Designing a minibinder against Invasion protein B

The target is Invasion protein B from Rhodobacterales.

Target sequence: MRHRLALLLPIVMLPFGLPASAQSYWEYGAWRVHTEIRESTEDTTKTCTAITGGDGLPSLRLSVINLDGGPPADYPEPLLHESAIRGHSTLIQNGQAVGFVFDGQAAFYGIASGYLDAEGFAHAEVEPRWQDTVNMLLWMKAGQSIDIRLVHPFEAGKPLLQVSLRGFTAAYGKMMDECGHSTHIPAPE

Starting binder sequence: MENMTREEKIKRLKWLGFSAFADAEKIKDAEEEGLDSGFIDLIKDHRKNALDEYFELKKEIENE

Predicted starting complex, target first:
Amino acid sequence: MRHRLALLLPIVMLPFGLPASAQSYWEYGAWRVHTEIRESTEDTTKTCTAITGGDGLPSLRLSVINLDGGPPADYPEPLLHESAIRGHSTLIQNGQAVGFVFDGQAAFYGIASGYLDAEGFAHAEVEPRWQDTVNMLLWMKAGQSIDIRLVHPFEAGKPLLQVSLRGFTAAYGKMMDECGHSTHIPAPE
Amino acid sequence: MENMTREEKIKRLKWLGFSAFADAEKIKDAEEEGLDSGFIDLIKDHRKNALDEYFELKKEIENE
């Protein structure tokens, strides 16, 4: 009469949901794609980034998350980012206008935001005008390179940086696929 | 010299019109920001090329 046979189903501790050794990094020509998963008590979010440059030079990147707010409602905005090494300033400074010139043809611009981070490193960030996002993405898929230039004064000589677009289309597609967004970039009507 | 279909020509025409309009707004904003005239001239030249192609393509479509 006193039997407390707990039917202990063996808890099969499957290593399920562990992202260990899952691929989270890809290279496409001059571009790389990486993903990062962040877990909270309420949500798991995935950030997917396509990036070129960096490693002591300014980087150009796009980023999306796996939540709502992707295409067609919103498209990832290109972001140019420079950080200086310890004790130095950035080449791009707060308030400067920066031009993005595609293959000597289409041109876009943004105004730089400069700041110091919590560790005292100098940063500059440049986003082209938000109205230009889709058009700029179309040029990034079709073009070969972007010349990054200061535009005050605007000099036709050597750019600050030349960004390669080799592999961008594949990198953009992979970034959007990894976060569950459409890879289509529509021409406006 | 492109062997585009009529549908492809109409799509490009719409894109060229949008591009030229976007460039006009970009030029206005760049002038208000006080950007270098050399950079603004680059945008103006690109817009002019888009408009030139637009009208040439429109003429091709009308002659089909």

All structures and binding effects described here come from computation, and none has been measured.

1. Would you rate the binder mutations W15M and L35Y, taken together, as positive, negative or null for affinity? Strongly negative, the prediction says. In the starting binder, Trp15 on the first helix rests against target Trp139, and Leu35 in the loop lies against target Tyr109 and Val151. Methionine gives up a broad aromatic face, while tyrosine needs more room than leucine. Either could matter, but the variant has no reliably modelled position on the target, so its contacts are unknown. The starting sequence remains the working design.

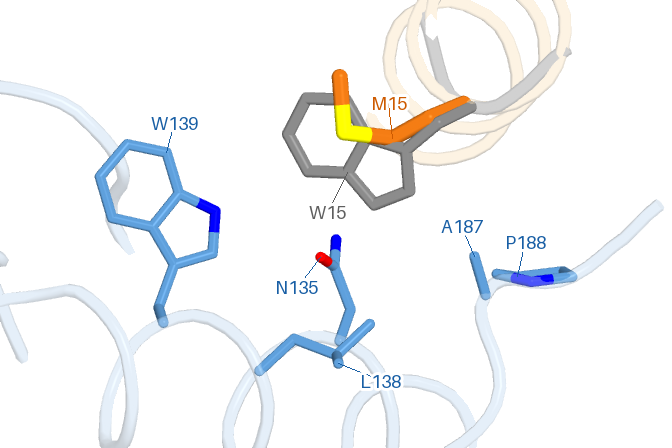
W15M laid onto the earlier pose, with the old side chain gray, the new one orange, and target residues including Leu138, Trp139 and Pro188 blue. Here and below, any dashes link polar atoms that lie close in one sampled model; the text counts only contacts that most of the models share.

2. If the F18K and K26D variant were made, would it lose grip on the target? Yes, its predicted grip loosens greatly, and the pair is dropped. On the binder's first helix, Phe18 touches target Pro188, while Lys26 hydrogen-bonds to the backbone of target Ala107 and lies along Phe108, Tyr109 and Arg129. No trustworthy complex emerges for the variant. Aspartate is probably too short to replace those lysine contacts, and losing the ring at position 18 may add to the cost.

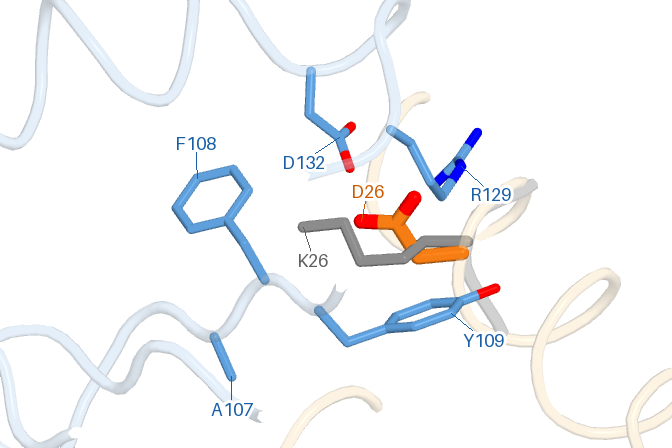
K26D laid onto the earlier pose, near target Ala107, Phe108, Tyr109 and Arg129.

3. Plainly, does H46L help or harm binding? It helps, in the model, and joins the working design. On the binder's second helix, Leu46 meets the same target strand residues as histidine did, Gln105 and Ala106, and binder Leu35 gains contact with target Ala97. A side chain without a ring may fit the strand more comfortably, though the unchanged local contacts leave the gain largely unexplained.

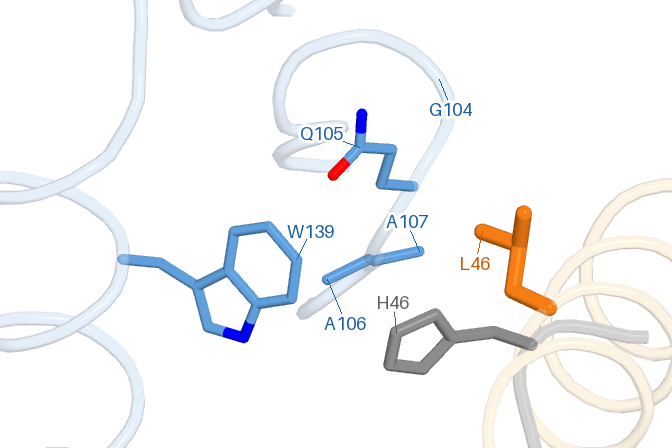
H46L beside target Gln105, Ala106, Ala107 and Trp139.

4. Do K26R and A50H push affinity up or down? Up, as computed, and both are carried forward. Binder Arg26 keeps the lysine's contacts and adds a salt bridge to target Asp132, although it also comes near the like charge of target Arg129. On the binder's second helix, His50 hydrogen-bonds to the backbone of target Gln105, where alanine had no lasting contact. Binder Leu42 also picks up target Ala107. Both new side chains plausibly benefit from longer reach, but their contributions cannot be separated.

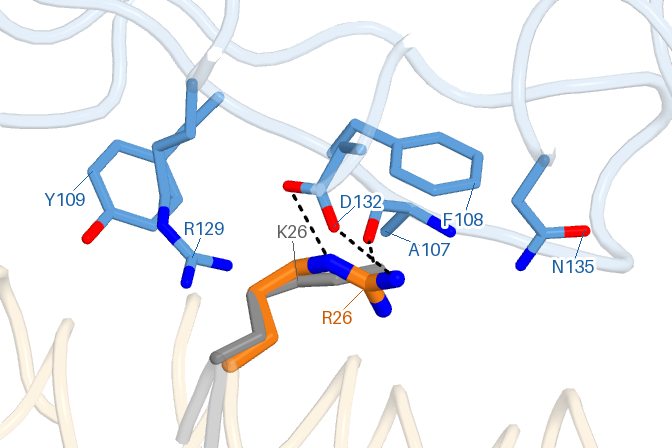
K26R among target Ala107, Phe108, Arg129, Asp132 and Asn135.

5. Is the pairing of F39A and L46R positive, negative or null for affinity? The predicted effect is heavily negative, so neither is kept. Phe39, on the binder's second helix, covers a mostly nonpolar target patch of Gly99, Ala107, Tyr109, Val151 and Phe154. Alanine would leave much of that bare, while arginine would bring a long, charged side chain to target residues Gln105 through Ala107. These are inferences from the old contacts, since the variant cannot be placed with confidence.

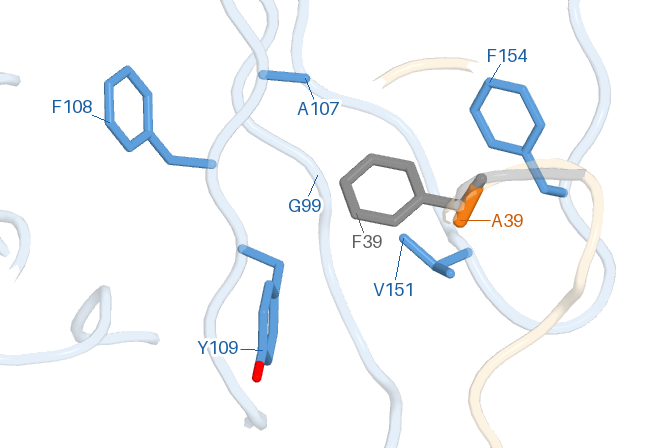
F39A laid onto the earlier pose, facing target Gly99, Ala107, Tyr109, Val151 and Phe154.

6. Would a binder carrying A30I and L35I lose its hold on the target? Yes, its hold is expected to weaken sharply, and the working design stays as it is. Binder Ala30, in the first helix, and Leu35 both touch target Tyr109, with Leu35 also reaching target Ala97 and Val151. Isoleucine keeps both sites nonpolar but adds bulk at one and moves the branch point at the other. Shape is thus a likely problem, though the variant's binding geometry is uncertain.

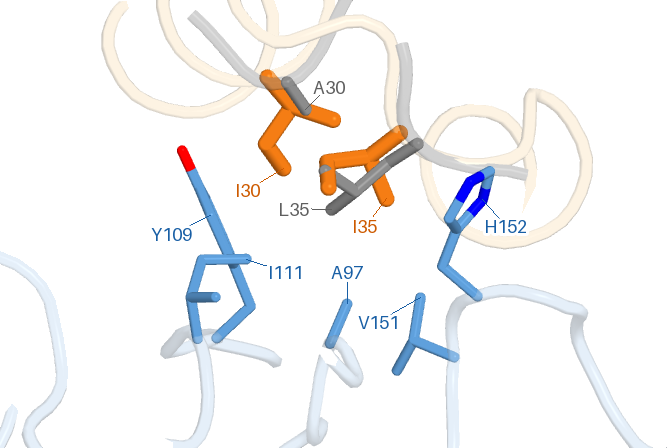
A30I and L35I with target Ala97, Tyr109, Ile111 and Val151.

7. Do L35W and D36S help or harm binding? They harm predicted binding badly and are discarded. In the binder's loop, Leu35 sits against target Ala97, Tyr109 and Val151, and Asp36 against target Val151, Pro153 and Phe154. Tryptophan may be too large for the leucine's place, and serine may support the loop less well. With no dependable pose for the variant, neither explanation can be confirmed.

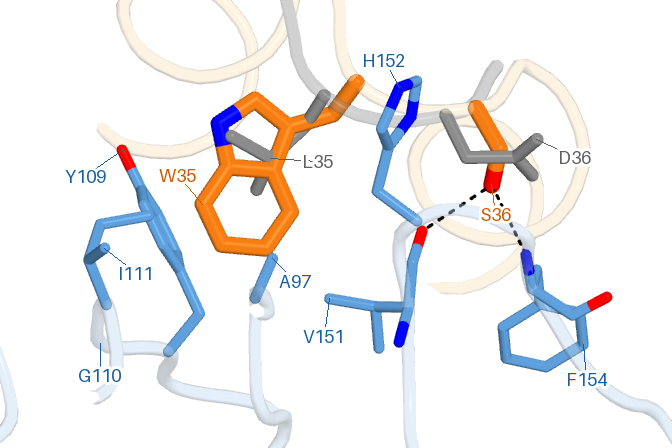
L35W and D36S near target Ala97, Tyr109, Val151 and Phe154.

8. Which way do W15Q and F39L move affinity? Far down, according to the prediction, and both are left behind. In the working design, binder Trp15 hydrogen-bonds to target Asn135 and nestles against Leu138, Trp139 and Pro188, while binder Phe39 fills the patch around target Tyr109 and Phe154. The variant settles into no convincing arrangement. Removing two aromatic side chains probably sacrifices too much buried surface, even though leucine is still hydrophobic.

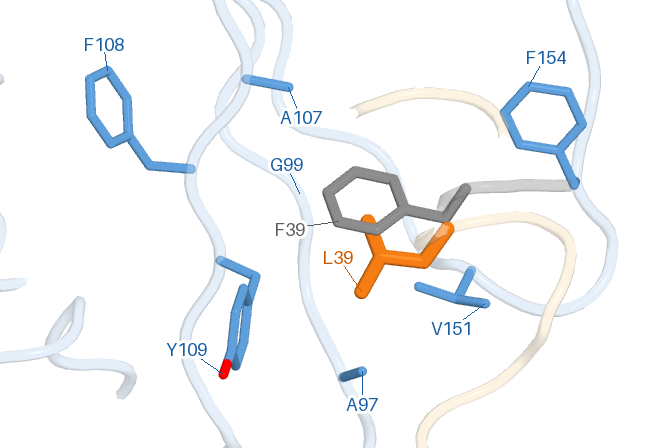
F39L with target Gly99, Ala107, Tyr109, Val151 and Phe154.

9. How would you rate W15S with H50L for affinity: positive, negative or null? Negative, by the computed result, so the pair is not adopted. Binder Ser15 holds none of the tryptophan's contacts around target Trp139, and binder Leu50 cannot make the histidine's hydrogen bond to the backbone of target Gln105. Binder Arg26 and Leu42 also lose their packing against target Asp132 and Ala107, respectively. Neither new side chain engages the target steadily, which probably explains the decline.

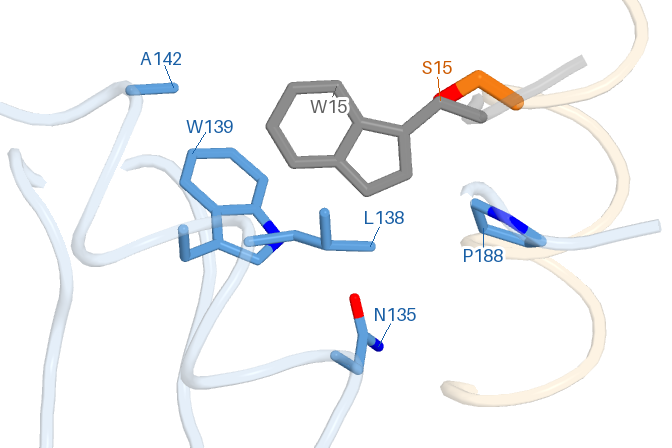
W15S opposite target Asn135, Leu138, Trp139 and Pro188.

10. If A22K and E33F were introduced, would the binder lose grip? No, its modelled grip tightens, and both first-helix mutations enter the working design. Binder Lys22 lies against target Asn135, which alanine only grazed. Binder Phe33 trades the glutamate's hydrogen bond and packing with target Tyr109 for a nonpolar contact with target Ile111. Elsewhere, binder Lys14 gains packing and a backbone hydrogen bond at target Glu189. Target Asn135 now hydrogen-bonds to binder Arg26 instead of Trp15 and loses touch with binder Phe18, while Arg26 leaves target Tyr109. The benefit may come from either mutation or from this wider rearrangement.

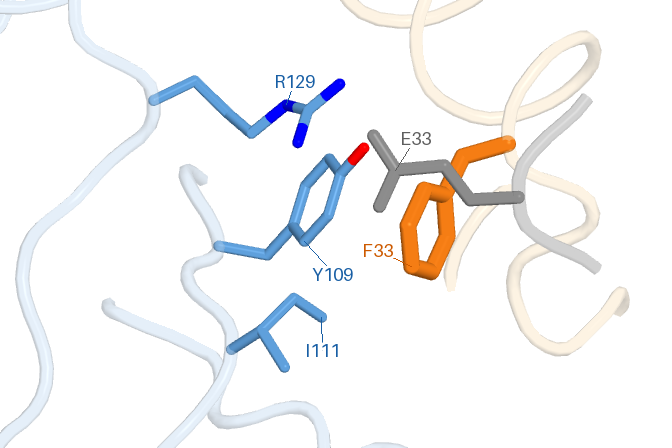
E33F beside target Tyr109, Ile111 and Arg129.

11. Put simply, does A30V help or harm binding? Neither, really: predicted binding is about the same, and alanine stays. Binder Val30 makes fuller contact with target Tyr109, which Ala30 now only brushes. Binder Asp29 and Leu35 gain packing on target Tyr109 and Ala97, respectively, but Asp29 loses its hydrogen bond to target Gln131, and binder Leu35 and Asp36 slip off target Val151. The gains and losses appear to cancel.

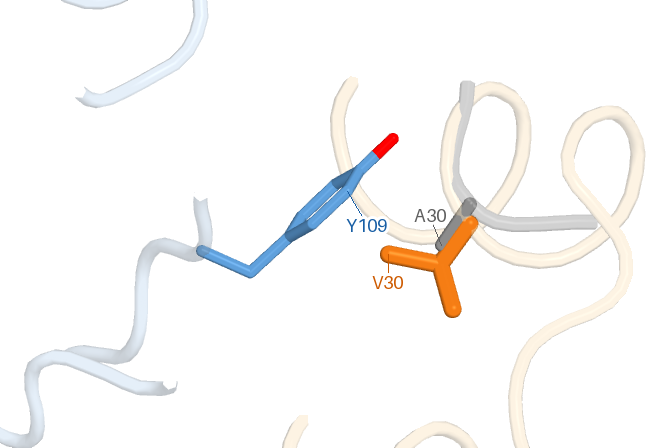
A30V next to target Tyr109.

12. In your opinion, does A30L send affinity up or down? Down by a wide margin, in the model, and it is rejected. Binder Leu30 also contacts target Tyr109, and binder Phe18 regains target Asn135. However, binder Lys14 loses its hydrogen bond to target Glu189, and binder Lys22 and Arg26 lose packing on target Asn135 and Asp132, respectively. Since valine is tolerated, the larger leucine may act as a wedge that shifts the first helix.

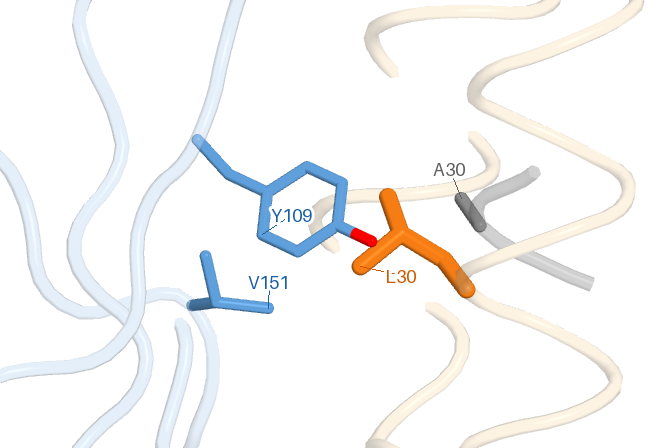
A30L next to target Tyr109 and Val151.

13. Does L46N count as positive, negative or null for affinity? Null, most likely, as the prediction hardly moves, and leucine is retained. Binder Asn46 still touches target Gln105 and Ala106, though no longer Ala107. Binder Asp29 exchanges its hydrogen bond to target Gln131 for packing on Tyr109, and binder Phe39 loses target Phe108. Asparagine is polar but resembles leucine in outline, suggesting that shape matters more here than hydrophobicity.

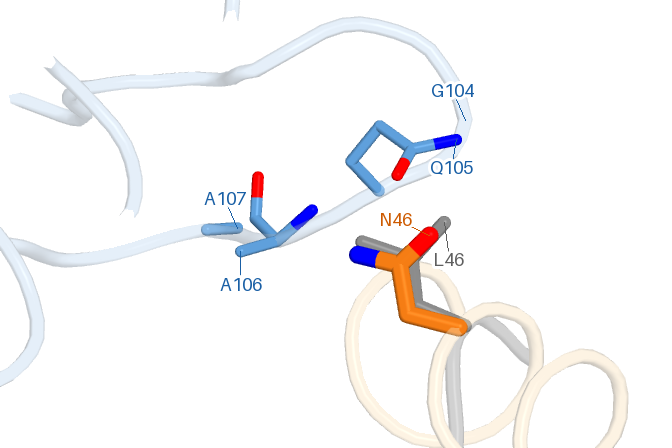
L46N alongside target Gly104, Gln105, Ala106 and Ala107.

14. Would the D29N variant lose grip on the target? Yes, its computed grip is far looser, so aspartate stays. On the binder's first helix, Asp29 forms a salt bridge with target Arg129 and hydrogen bonds with target Tyr109 and Gln131. Asparagine has nearly the same size but no charge, and with it the model finds no reliable bound arrangement. This lone mutation points to the negatively charged carboxylate as an important part of the interface.

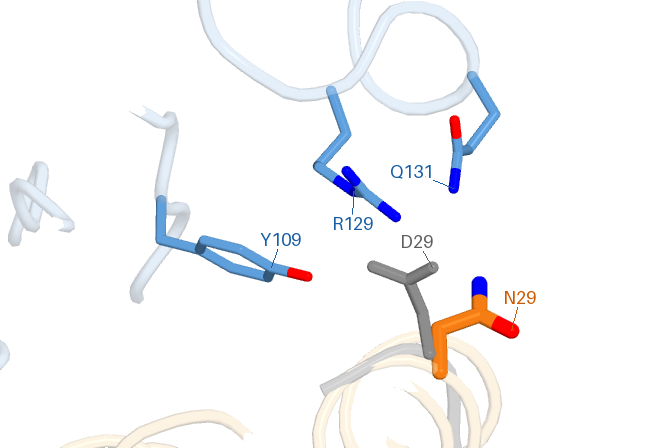
D29N laid onto the earlier pose, with target Tyr109, Arg129 and Gln131.

15. Taken together, do K22W and D29R help or harm binding? They are predicted to harm it severely, and neither is taken up. Binder Arg29 would put a positive charge where aspartate pairs with target Arg129, and binder Trp22 would put a rigid ring system where flexible lysine meets target Asn135. The variant's placement is unresolved. Charge repulsion fits the previous step, although the tryptophan may contribute too.

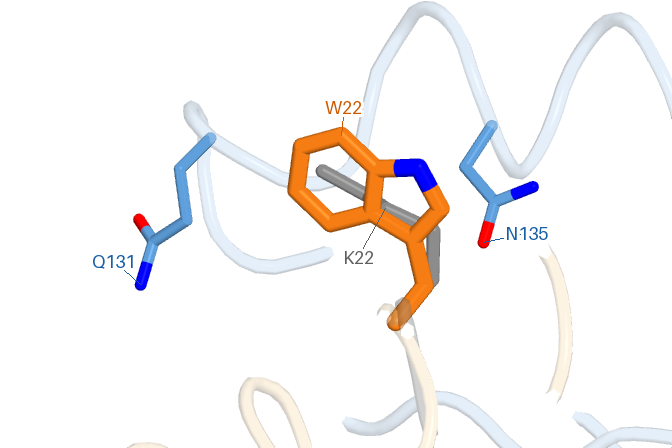
K22W laid onto the earlier pose, near target Gln131 and Asn135.

16. Would you expect K14N and R26Y to raise or lower affinity? They lower predicted affinity greatly, leaving the working design unchanged. Binder Lys14 reaches the backbone of target Glu189, which the shorter asparagine might miss. Binder Arg26 links the backbone of target Ala107 with target Asp132 and Asn135, and tyrosine can supply neither its charge nor its several hydrogen-bond donors. Loss of these links is a reasonable guess, as the new complex is too uncertain to interpret.

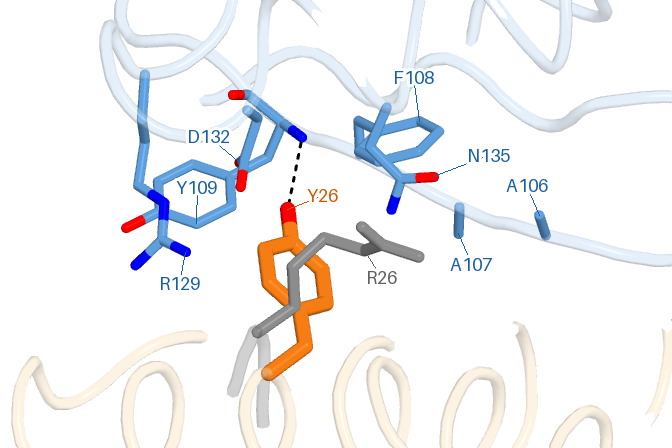
R26Y among target Ala107, Phe108, Asp132 and Asn135.

The best design overall is the one from step 10, which carries A22K, K26R, E33F, H46L and A50H. It is predicted to bind far better than the starting design, with a confidently modelled interface.

Final binder sequence: MENMTREEKIKRLKWLGFSAFKDAERIKDAEEFGLDSGFIDLIKDLRKNHLDEYFELKKEIENE

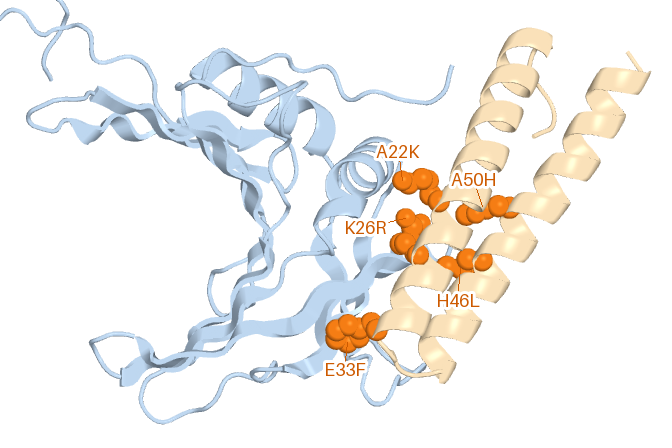
The whole final complex, with the target pale blue, the binder pale orange and the side chains that differ from the start as orange spheres.

The predictions favor a binder that combines nonpolar packing with well-placed charges. Binder Phe39 and Leu35 cover the target surface around Tyr109 and Val151, with binder Asp36 alongside, while binder Trp15 and Phe18 cover target Leu138 and Pro188. Aromatic side chains at 15, 18 and 39 and leucine at 35 look worth preserving, although each was changed only in a pair. The clearest case for charge is binder Asp29 facing target Arg129, and the model also pairs binder Arg26 with target Asp132.

Around these positions, the favored design uses Lys14 and His50 to hydrogen-bond to the target backbone, Lys22 to meet target Asn135, and Phe33 to cover target Ile111, though none of their individual contributions is isolated. Binder position 46 does about equally well with leucine or asparagine, and position 30 with alanine or valine. The predictions argue against neutralizing or reversing the charge at 29, going larger than valine at 30, putting bulky rings at 35, and stripping away the aromatic contacts.